# Side-chain substitutions in an antibody Fv against a RelE/ParE family toxin

The target was a type II toxin-antitoxin system RelE/ParE family toxin from Bacteroidota, possibly a single domain of the protein.

Target sequence: MGAYKISKECEIDISEIYEYGIEKFGLKQAQEYLIGLHNLFQTLTENSGIGTDASEFYLTLKRFVYKSHMVFYLQSESGIFIVRTLSQKYGLRTSFDIIISKK

Starting Fv: VH: EVKLVESGGDLVKPGGSLKLSCAASGFSFSRLAMSWVRQTPDKRLEWVATILSKRKSGYYPDSVKGRFTISRDNAKNTLYLQIDSLKSEDTAIYFCARTFSVIITFYWGQGTSVTVSS VL: DIVMTQSPATLSVTPGDRVSLSCRASQTDRNNLHWYQQKSHESPRLLIKFVKFLQSGIPSRFSGSGSGSDFTLSINSVEPEDVGVYYCQNLSDDRQTFGGGTKLEIK

Predicted starting complex, target first:
């Protein structure tokens, strides 16, 4: 069983989704949303090909819809790397200029 | 690297007060939720407070609600815990912790010791 | 409130042994259970999130399983560095609840 790794930028994405969910919908709904998101990350690790092509942003990038957000990830030999999790209404182009910059 | 350094623990009498501090570095402190978790002398772990990244008020269990106040200064990358009306059951090591996702506490400081004794 | 019961309280093993640590919730849980390790004179660290998902940087000899109210942390070949106390944690509504811990020691 492979593992997923989450980028530093995506950790902030997820934290912001969680805090927004708490404020808007309450703690229980926010927790359920995030548990489902982590379950999706594991599903993508097991079936990394089910995402759709997102290479217009970065070569080999894939994306998959989770409710009101879009999960962007890269495949690797050891699993997947979750690059970003963004609102579907967000302007995507500028979001990737910063993320692709690795340490 | 992520670094969390607690301070302000002391020996106090029942009914007293303390303010604990946690200096944070190595991550985007102002964009992440933070928590306090304590470990009692019998080695049990107890969550005591969480504060969201840009909020004034925190979340607490009933056992400390009304007596403990979590706060943060994002400009100073510092987390605080004001603990008032101290009881003997508040004796513990208090850890500052970075909260991620669904209240997953995966970076912990070294702790600061609070002893409440008559 | 959910009560988390861990067993055994202490587990004495020989390096290389396969071990299992139990955590039981007083109410059914939905994959909102996490495992932490605390070594002597250190703070806890996350091992496994959401029952079975290994945290980055944690050795693959650790694994998690279970569902509902019964959960297990497994170490398939114990190493001397694994000595410490292991805690399970449940997240429910607006609170975090930890189990009482299992102490793992080498004979």
């Amino acid at each position: 069983m492979g593992a997923y790794k989450i980028s530093k930028e995506c950790e902030i994405d997820i934290s912001e989704i969680y805090e927004y969910g708490i404020e808007k919908f309450g703690l229980k709904q926010a927790q359920e949303y995030l548990i489902g998101l982590h379950n999706l990350f594991q599903t993508l690790t097991e079936n990394s090909g089910i995402g759709t092509d997102a290479s217009e942003f970065y070569l080999t990038l894939k994306r998959f819809v989770y409710k009101s957000h879009m999960v962007f990830y890269l495949q690797s030999e050891s699993g997947i790397f979750i690059v970003r999790t963004l609102s579907q209404k967000y302007g995507l182009r500028t979001s990737f200029d910063i993320i692709i910059s690795k340490k | 690297e992520v670094k969390l350094v607690e301070s302000g623990g002391d020996l106090v009498k029942p009914g007293g007060s303390l303010k604990l501090s946690c200096a944070a570095s190595g991550f985007s402190f102002s964009r992440l939720a933070m928590s306090w978790v304590r470990q009692t002398p019998d080695k049990r772990l107890e969550w005591v407070a969480t504060i969201l990244s840009k909020r004034k008020s925190g979340y607490y269990p009933d056992s400390v609600k009304g007596r403990f106040t979590i706060s943060r200064d994002n400009a100073k990358n510092t987390l605080y815990l004001q603990i008032d009306s101290l009881k003997s059951e508040d004796t513990a090591i208090y850890f500052c912790a970075r909260t991620f996702s669904v209240i997953i506490t995966f970076y912990w400081g070294q702790g600061t010791s609070v002893t409440v004794s008559s | 409130d959910i009560v988390m019961t861990q067993s055994p309280a202490t587990l004495s093993v020989t390096p290389g042994d396969r071990v299992s640590l139990s955590c039981r919730a007083s109410q059914t849980d939905r994959n909102n259970l996490h495992w932490y390790q605390q070594k002597s004179h250190e703070s806890p660290r996350l091992l496994i999130k959401f029952v079975k998902f290994l945290q980055s940087g944690i050795p693959s000899r650790f694994s998690g399983s279970g569902s509902g109210s019964d959960f297990t942390l497994s170490i398939n070949s114990v190493e001397p560095e694994d000595v410490g106390v292991y805690y399970c944690q449940n997240l429910s509504d607006d609170r975090q609840t930890f189990g009482g811990g299992t102490k793992l020691e080498i004979k």

Residues are numbered sequentially along each chain rather than by an antibody scheme. H: marks the heavy chain and L: the light chain, while target residues have no prefix. All structures and binding effects here were computed, not measured.

The site covered helical residues from K8 to E46 and part of the N-terminal strand. Initially, heavy-chain CDR1 and CDR2 met I12, E16 and E19, while CDR3 reached I6, E11, Y18, Q31, L34 and H38. The light chain touched Y4, Q31, I35, H38 and Q42. Each mutant was built on the current lead and compared with it.

## H:A33E and L:D93G

With H:A33E and L:D93G, predicted affinity increased. The alanine in heavy CDR1 had only grazed E19, whereas glutamate hydrogen-bonded to S15, although it brought its negative charge near E19. In light CDR3, glycine kept the backbone hydrogen bond to Q31, which needed no aspartate side chain. Neither substitution was tested alone, and both passed into the current lead.

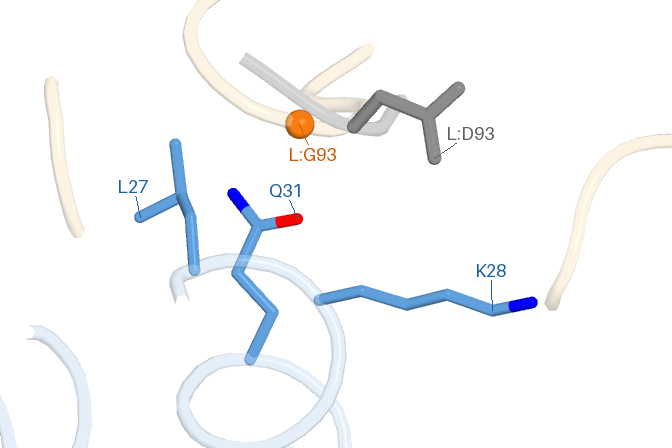
L:D93G is shown with L27, K28 and Q31, with the old side chain in gray, the new one in orange and target residues in blue. The close-ups each come from a single predicted structure, whose polar contacts are dashed; the text follows the consensus of the predictions, so the two can differ.

## H:L32F

The H:L32F mutant ranked far lower. Leucine in heavy CDR1 had lightly brushed E11, I12, S15 and E19, and phenylalanine pressed against E11 and I12. A rigid ring may have been hard to accommodate beside this helix, but the contacts alone did not explain so large a drop.

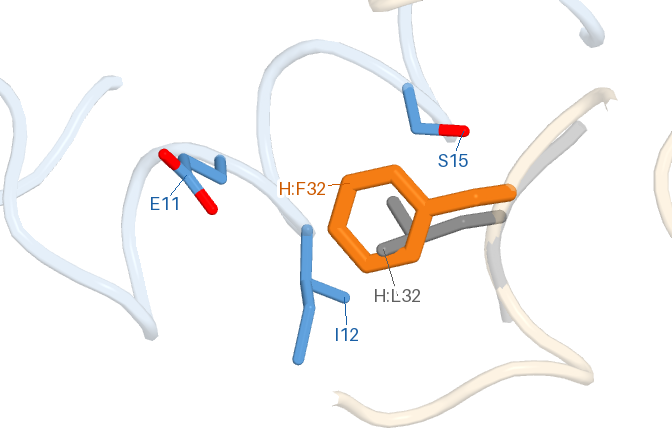
H:L32F is shown with E11, I12 and S15.

## L:F53S

The modelled interface improved with L:F53S, in light CDR2. Phenylalanine had rested against Q42. Serine hydrogen-bonded to that residue and touched Y4, and the neighbouring L:K52 also came against Q42. A small hydroxyl side chain plausibly suited the glutamine amide and left its neighbour room. Serine was carried forward.

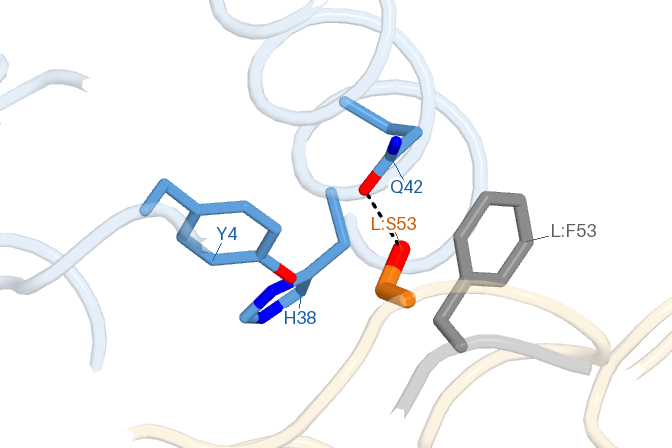
L:F53S is shown with Y4, H38 and Q42.

## H:L32T, H:R55Y, H:S101E and L:K49R

Together, H:L32T, H:R55Y, H:S101E and L:K49R were expected to hurt greatly. In heavy CDR3, serine had touched L34, while glutamate also reached I14 and Y18 and made a backbone hydrogen bond to Y18. That put a charge in largely hydrophobic surroundings, a possible cost.

H:T32 lost leucine's light contacts, H:Y55 stayed peripheral like the arginine before it, and L:R49 added a hydrogen bond to the Y4 backbone. Elsewhere, H:R31 lost its backbone bond to S15. No one substitution could be blamed.

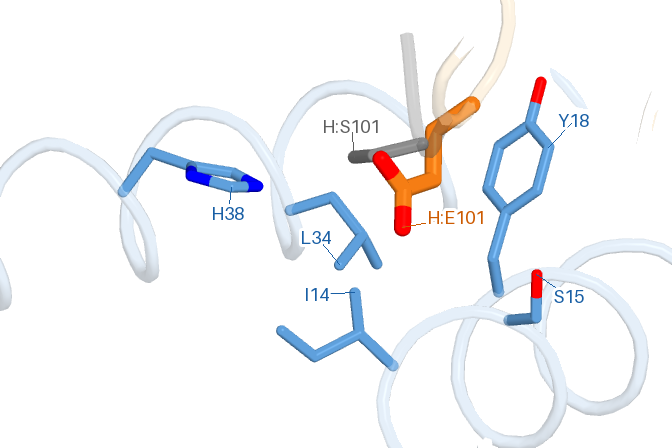
H:S101E is shown with I14, S15, Y18, L34 and H38.

## H:F100H

H:F100H made binding less likely, by the model. This CDR3 phenylalanine had bridged I6, E11, I14 and H38, but histidine lay against Y18 instead, and H:V102 lost touch with Y18 and Q31. The smaller, more polar ring probably could not replace a hydrophobic anchor between the strand and helices.

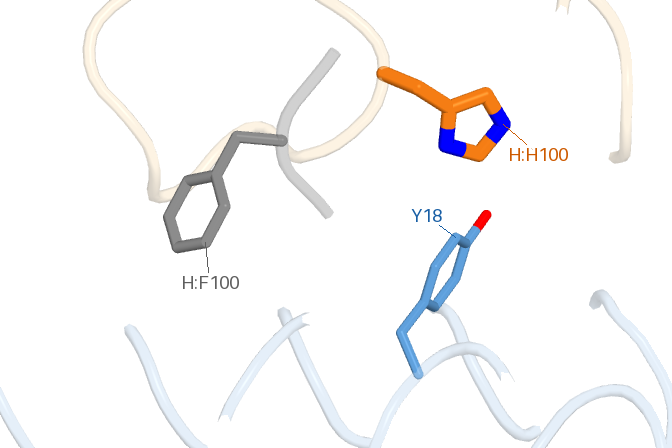
H:F100H is shown with Y18, with the old binder laid onto the new pose.

## L:K49Q and L:G93L

The pair L:K49Q and L:G93L ranked lower. The framework lysine had lain against Y4, and glutamine hydrogen-bonded to it instead. Leucine kept glycine's backbone bond to Q31 and added contact with K28. However, H:V102 left Q31 and L:K52 left Q42, so the local gains may have come at the expense of fit elsewhere.

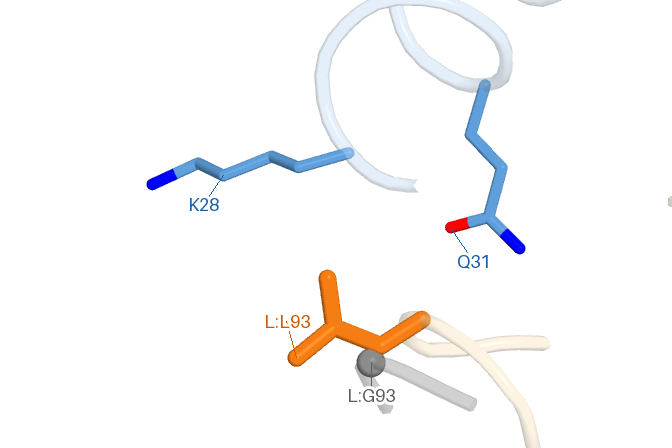
L:G93L is shown with K28 and Q31.

## H:S53H and H:S101Y

Predicted affinity decreased with H:S53H and H:S101Y. Histidine in heavy CDR2 preserved serine's hydrogen bonding to E19 and extended it to E16. Tyrosine spread beyond serine's L34 contact to I14, Y18 and H38, hydrogen-bonding to the last. Meanwhile, H:E33 lost its bond to S15. The richer contacts did not account for the decline.

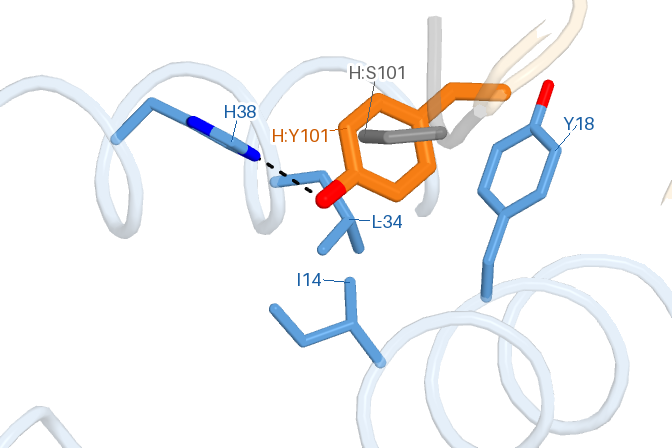
H:S101Y is shown with I14, Y18, L34 and H38.

## H:R31H, L:N31G, L:K52R and L:S92Y

The combination of H:R31H, L:N31G, L:K52R and L:S92Y was expected to help. H:H31 retained the I12 contact and backbone bond to S15, but gave up arginine's salt bridge to E16. L:R52 preserved lysine's Q42 contact and E46 salt bridge.

Where L:N31 and L:S92 had made no lasting contact, glycine skimmed I35 and tyrosine met K28. An aromatic ring can pair well with lysine's long chain, though its contribution was not isolated. All four substitutions joined the current lead.

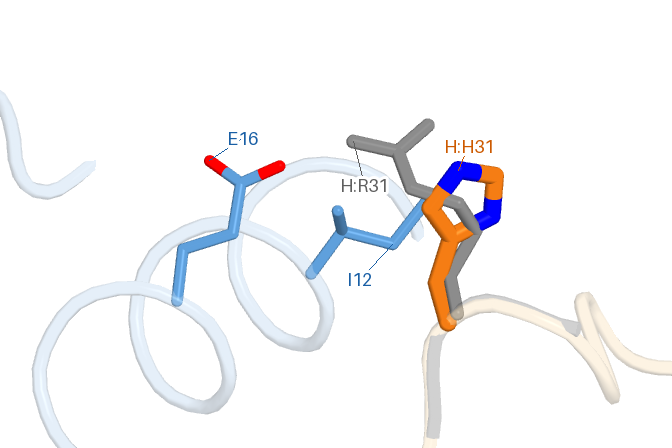
H:R31H is shown with I12 and E16.

## H:S101G and H:I104L

The modelled interface deteriorated under H:S101G and H:I104L, both in heavy CDR3. Glycine lost serine's faint contacts with I14, Y18 and L34. Leucine reached E11 and I14, whereas isoleucine had had no steady partner. H:F100 abandoned I6, E11 and H38 for Y18, suggesting that a more flexible or repacked loop had displaced its anchor.

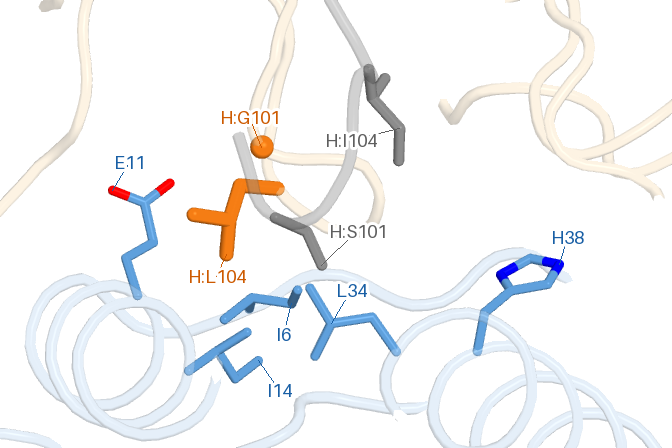
H:S101G and H:I104L are shown with I6, E11, I14, L34 and H38.

## L:S53L

L:S53L lowered predicted affinity. Leucine lay against H38, N39 and Q42 but could not make serine's hydrogen bond to Q42. H:F100 also lost H38, and L:R52 lost Q42. As with the original phenylalanine, hydrophobic bulk seemed a poorer match for this polar patch.

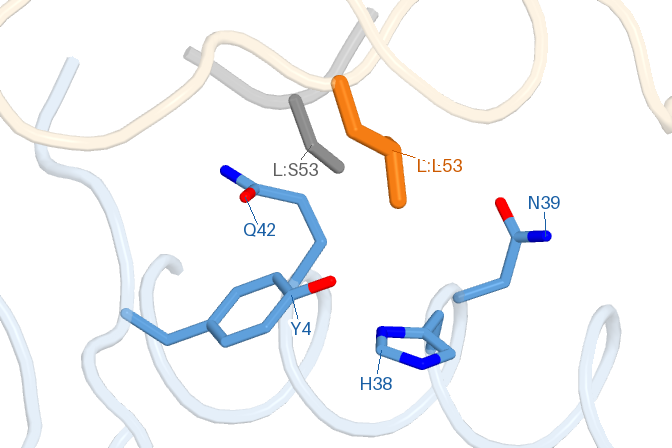
L:S53L is shown with Y4, H38, N39 and Q42.

## H:L32I, H:V102L, L:F50H and L:S53Y

Binding was far less likely, by the model, with H:L32I, H:V102L, L:F50H and L:S53Y. H:I32 only brushed E11, where leucine had sat firmly. H:L102 kept L34 but traded Q31 for H38, L:H50 kept H38 but lost I35, and L:Y53 replaced the Q42 hydrogen bond with packing against H38 and Q42.

The Fv settled into a different position, and H:F100 lost I6, E11 and I14. Crowding around H38 was one possible cause.

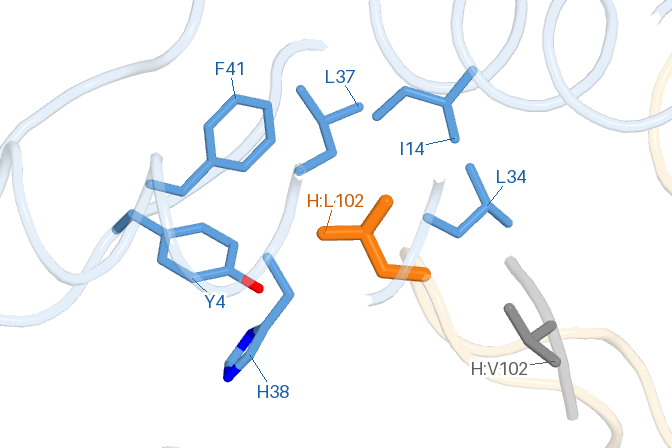
H:V102L is shown with Y4, I14, L34, L37, H38 and F41, with the old binder laid onto the new pose.

## H:G26R and H:S101T

The mutant carrying H:G26R and H:S101T ranked lower. Glycine in heavy CDR1 had grazed K8, and arginine found no steady partner. Threonine firmed up serine's faint contacts with I14 and Y18 and made a backbone bond to Y18. The cost may have lain in CDR1, where H:S28, H:H31 and H:L32 lost their links to I12, S15 and E11, respectively.

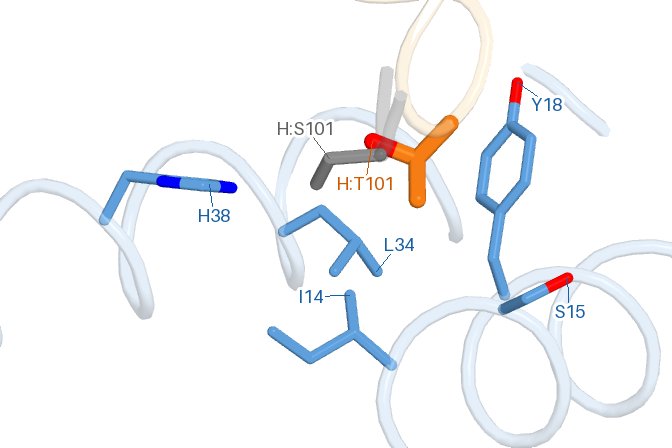
H:S101T is shown with I14, S15, Y18, L34 and H38.

## L:F50Q

L:F50Q was expected to hurt. The light CDR2 phenylalanine had covered I35 and H38. Glutamine instead hydrogen-bonded to N39 and the I35 backbone, while L:R52 lost Q42. Polar bonds, which compete with water, apparently did not repay the lost aromatic packing.

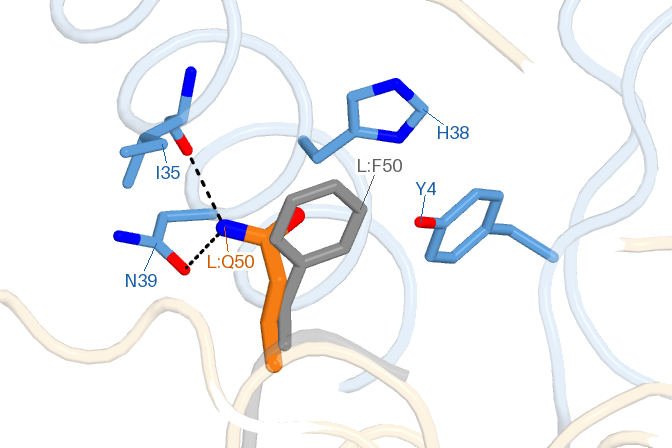
L:F50Q is shown with Y4, I35, H38 and N39.

## L:K49Y

Predicted affinity fell sharply with L:K49Y. Both lysine and tyrosine lay against Y4 from this framework position, but in the mutant H:F100 lost H38. The ring may have disturbed nearby packing, although the contacts left the size of the effect unexplained.

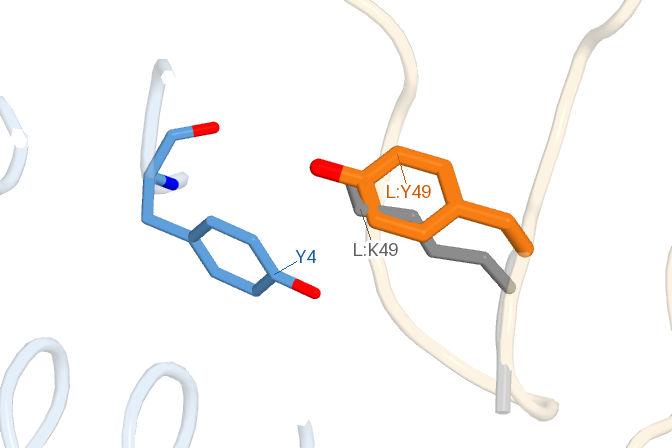
L:K49Y is shown with Y4.

## L:S53E and L:Y92R

With L:S53E and L:Y92R, the modelled interface deteriorated. Glutamate still touched Q42 but hydrogen-bonded to Y4 instead, while L:K49 lost Y4 and L:R52 lost Q42. Arginine gave up tyrosine's contact with the positively charged K28 and only skimmed Q31. Either substitution could have been responsible.

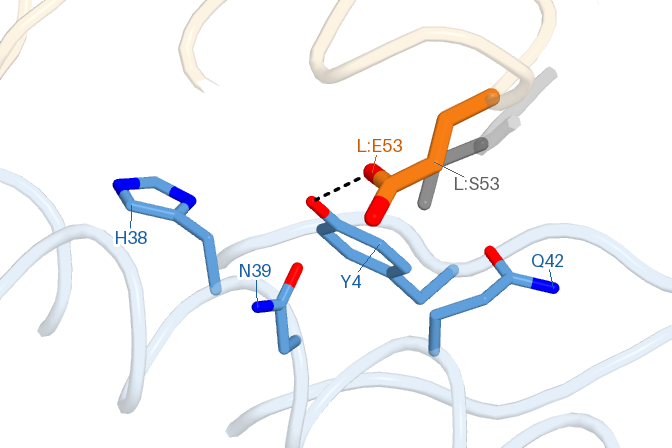
L:S53E is shown with Y4, H38, N39 and Q42.

## H:E33P, H:V102G, H:I103V and L:Q55E

H:E33P, H:V102G, H:I103V and L:Q55E left predicted affinity about the same. Proline removed the like charge beside E19 and only grazed the helix. Glycine lost valine's packing with Q31 and L34, H:V103 lost isoleucine's faint Q31 contact, and L:E55 brushed A3 as glutamine had. Relief of repulsion may have offset lost packing, or these contacts may have mattered little. The current lead was retained.

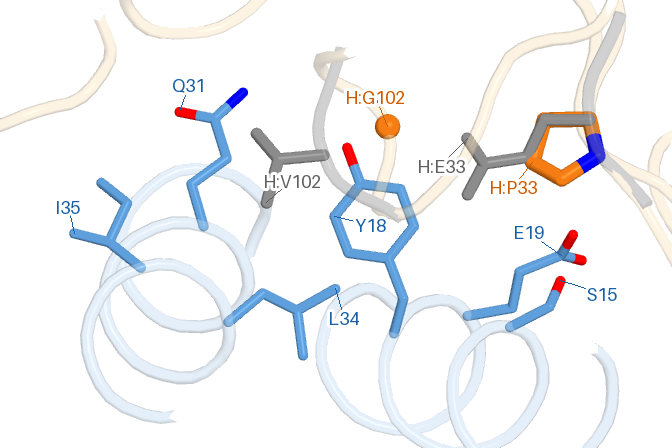
H:E33P and H:V102G are shown with S15, Y18, E19, Q31, L34 and I35.

## The resulting design

The best design carried H:R31H, H:A33E, L:N31G, L:K52R, L:F53S, L:S92Y and L:D93G. It ranked far higher than the starting Fv, and its interface was predicted with confidence.

Final Fv: VH: EVKLVESGGDLVKPGGSLKLSCAASGFSFSHLEMSWVRQTPDKRLEWVATILSKRKSGYYPDSVKGRFTISRDNAKNTLYLQIDSLKSEDTAIYFCARTFSVIITFYWGQGTSVTVSS VL: DIVMTQSPATLSVTPGDRVSLSCRASQTDRGNLHWYQQKSHESPRLLIKFVRSLQSGIPSRFSGSGSGSDFTLSINSVEPEDVGVYYCQNLYGDRQTFGGGTKLEIK

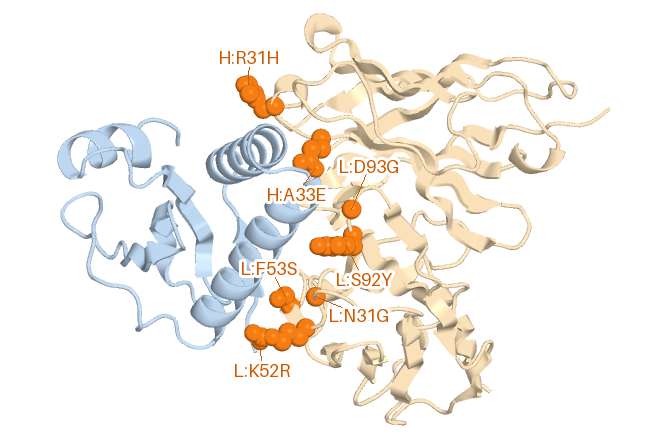
The whole final complex is shown with the target in pale blue, the binder in pale orange and side chains that differ from the start as orange spheres.

## What this target wants from a binder

The predictions favored a hydrophobic, aromatic core, with H:F100 against I6, E11, I14 and H38, and L:F50 against I35 and H38. Polar replacements ranked lower at both. Beside them, the model preferred small, polar L:S53 bonding to Q42, lysine at L:49 against Y4, and leucine at H:32 against E11.

Around that core, the best design paired H:R98 with E11, L:R30 with E32 and L:R52 with E46 in salt bridges. H:S53 hydrogen-bonded to E19, and L:Y92 lay against K28. These features were not tested individually. The E16 salt bridge could be given up, at least alongside other substitutions.

The predictions argued against aromatic rings at H:32 and L:49, hydrophobic bulk at L:53, and changes that pulled H:F100 from its partners. Every mutant replacing H:S101 also ranked lower, though each carried other substitutions. Overall, the model favored preserving the fit of the core over adding contacts.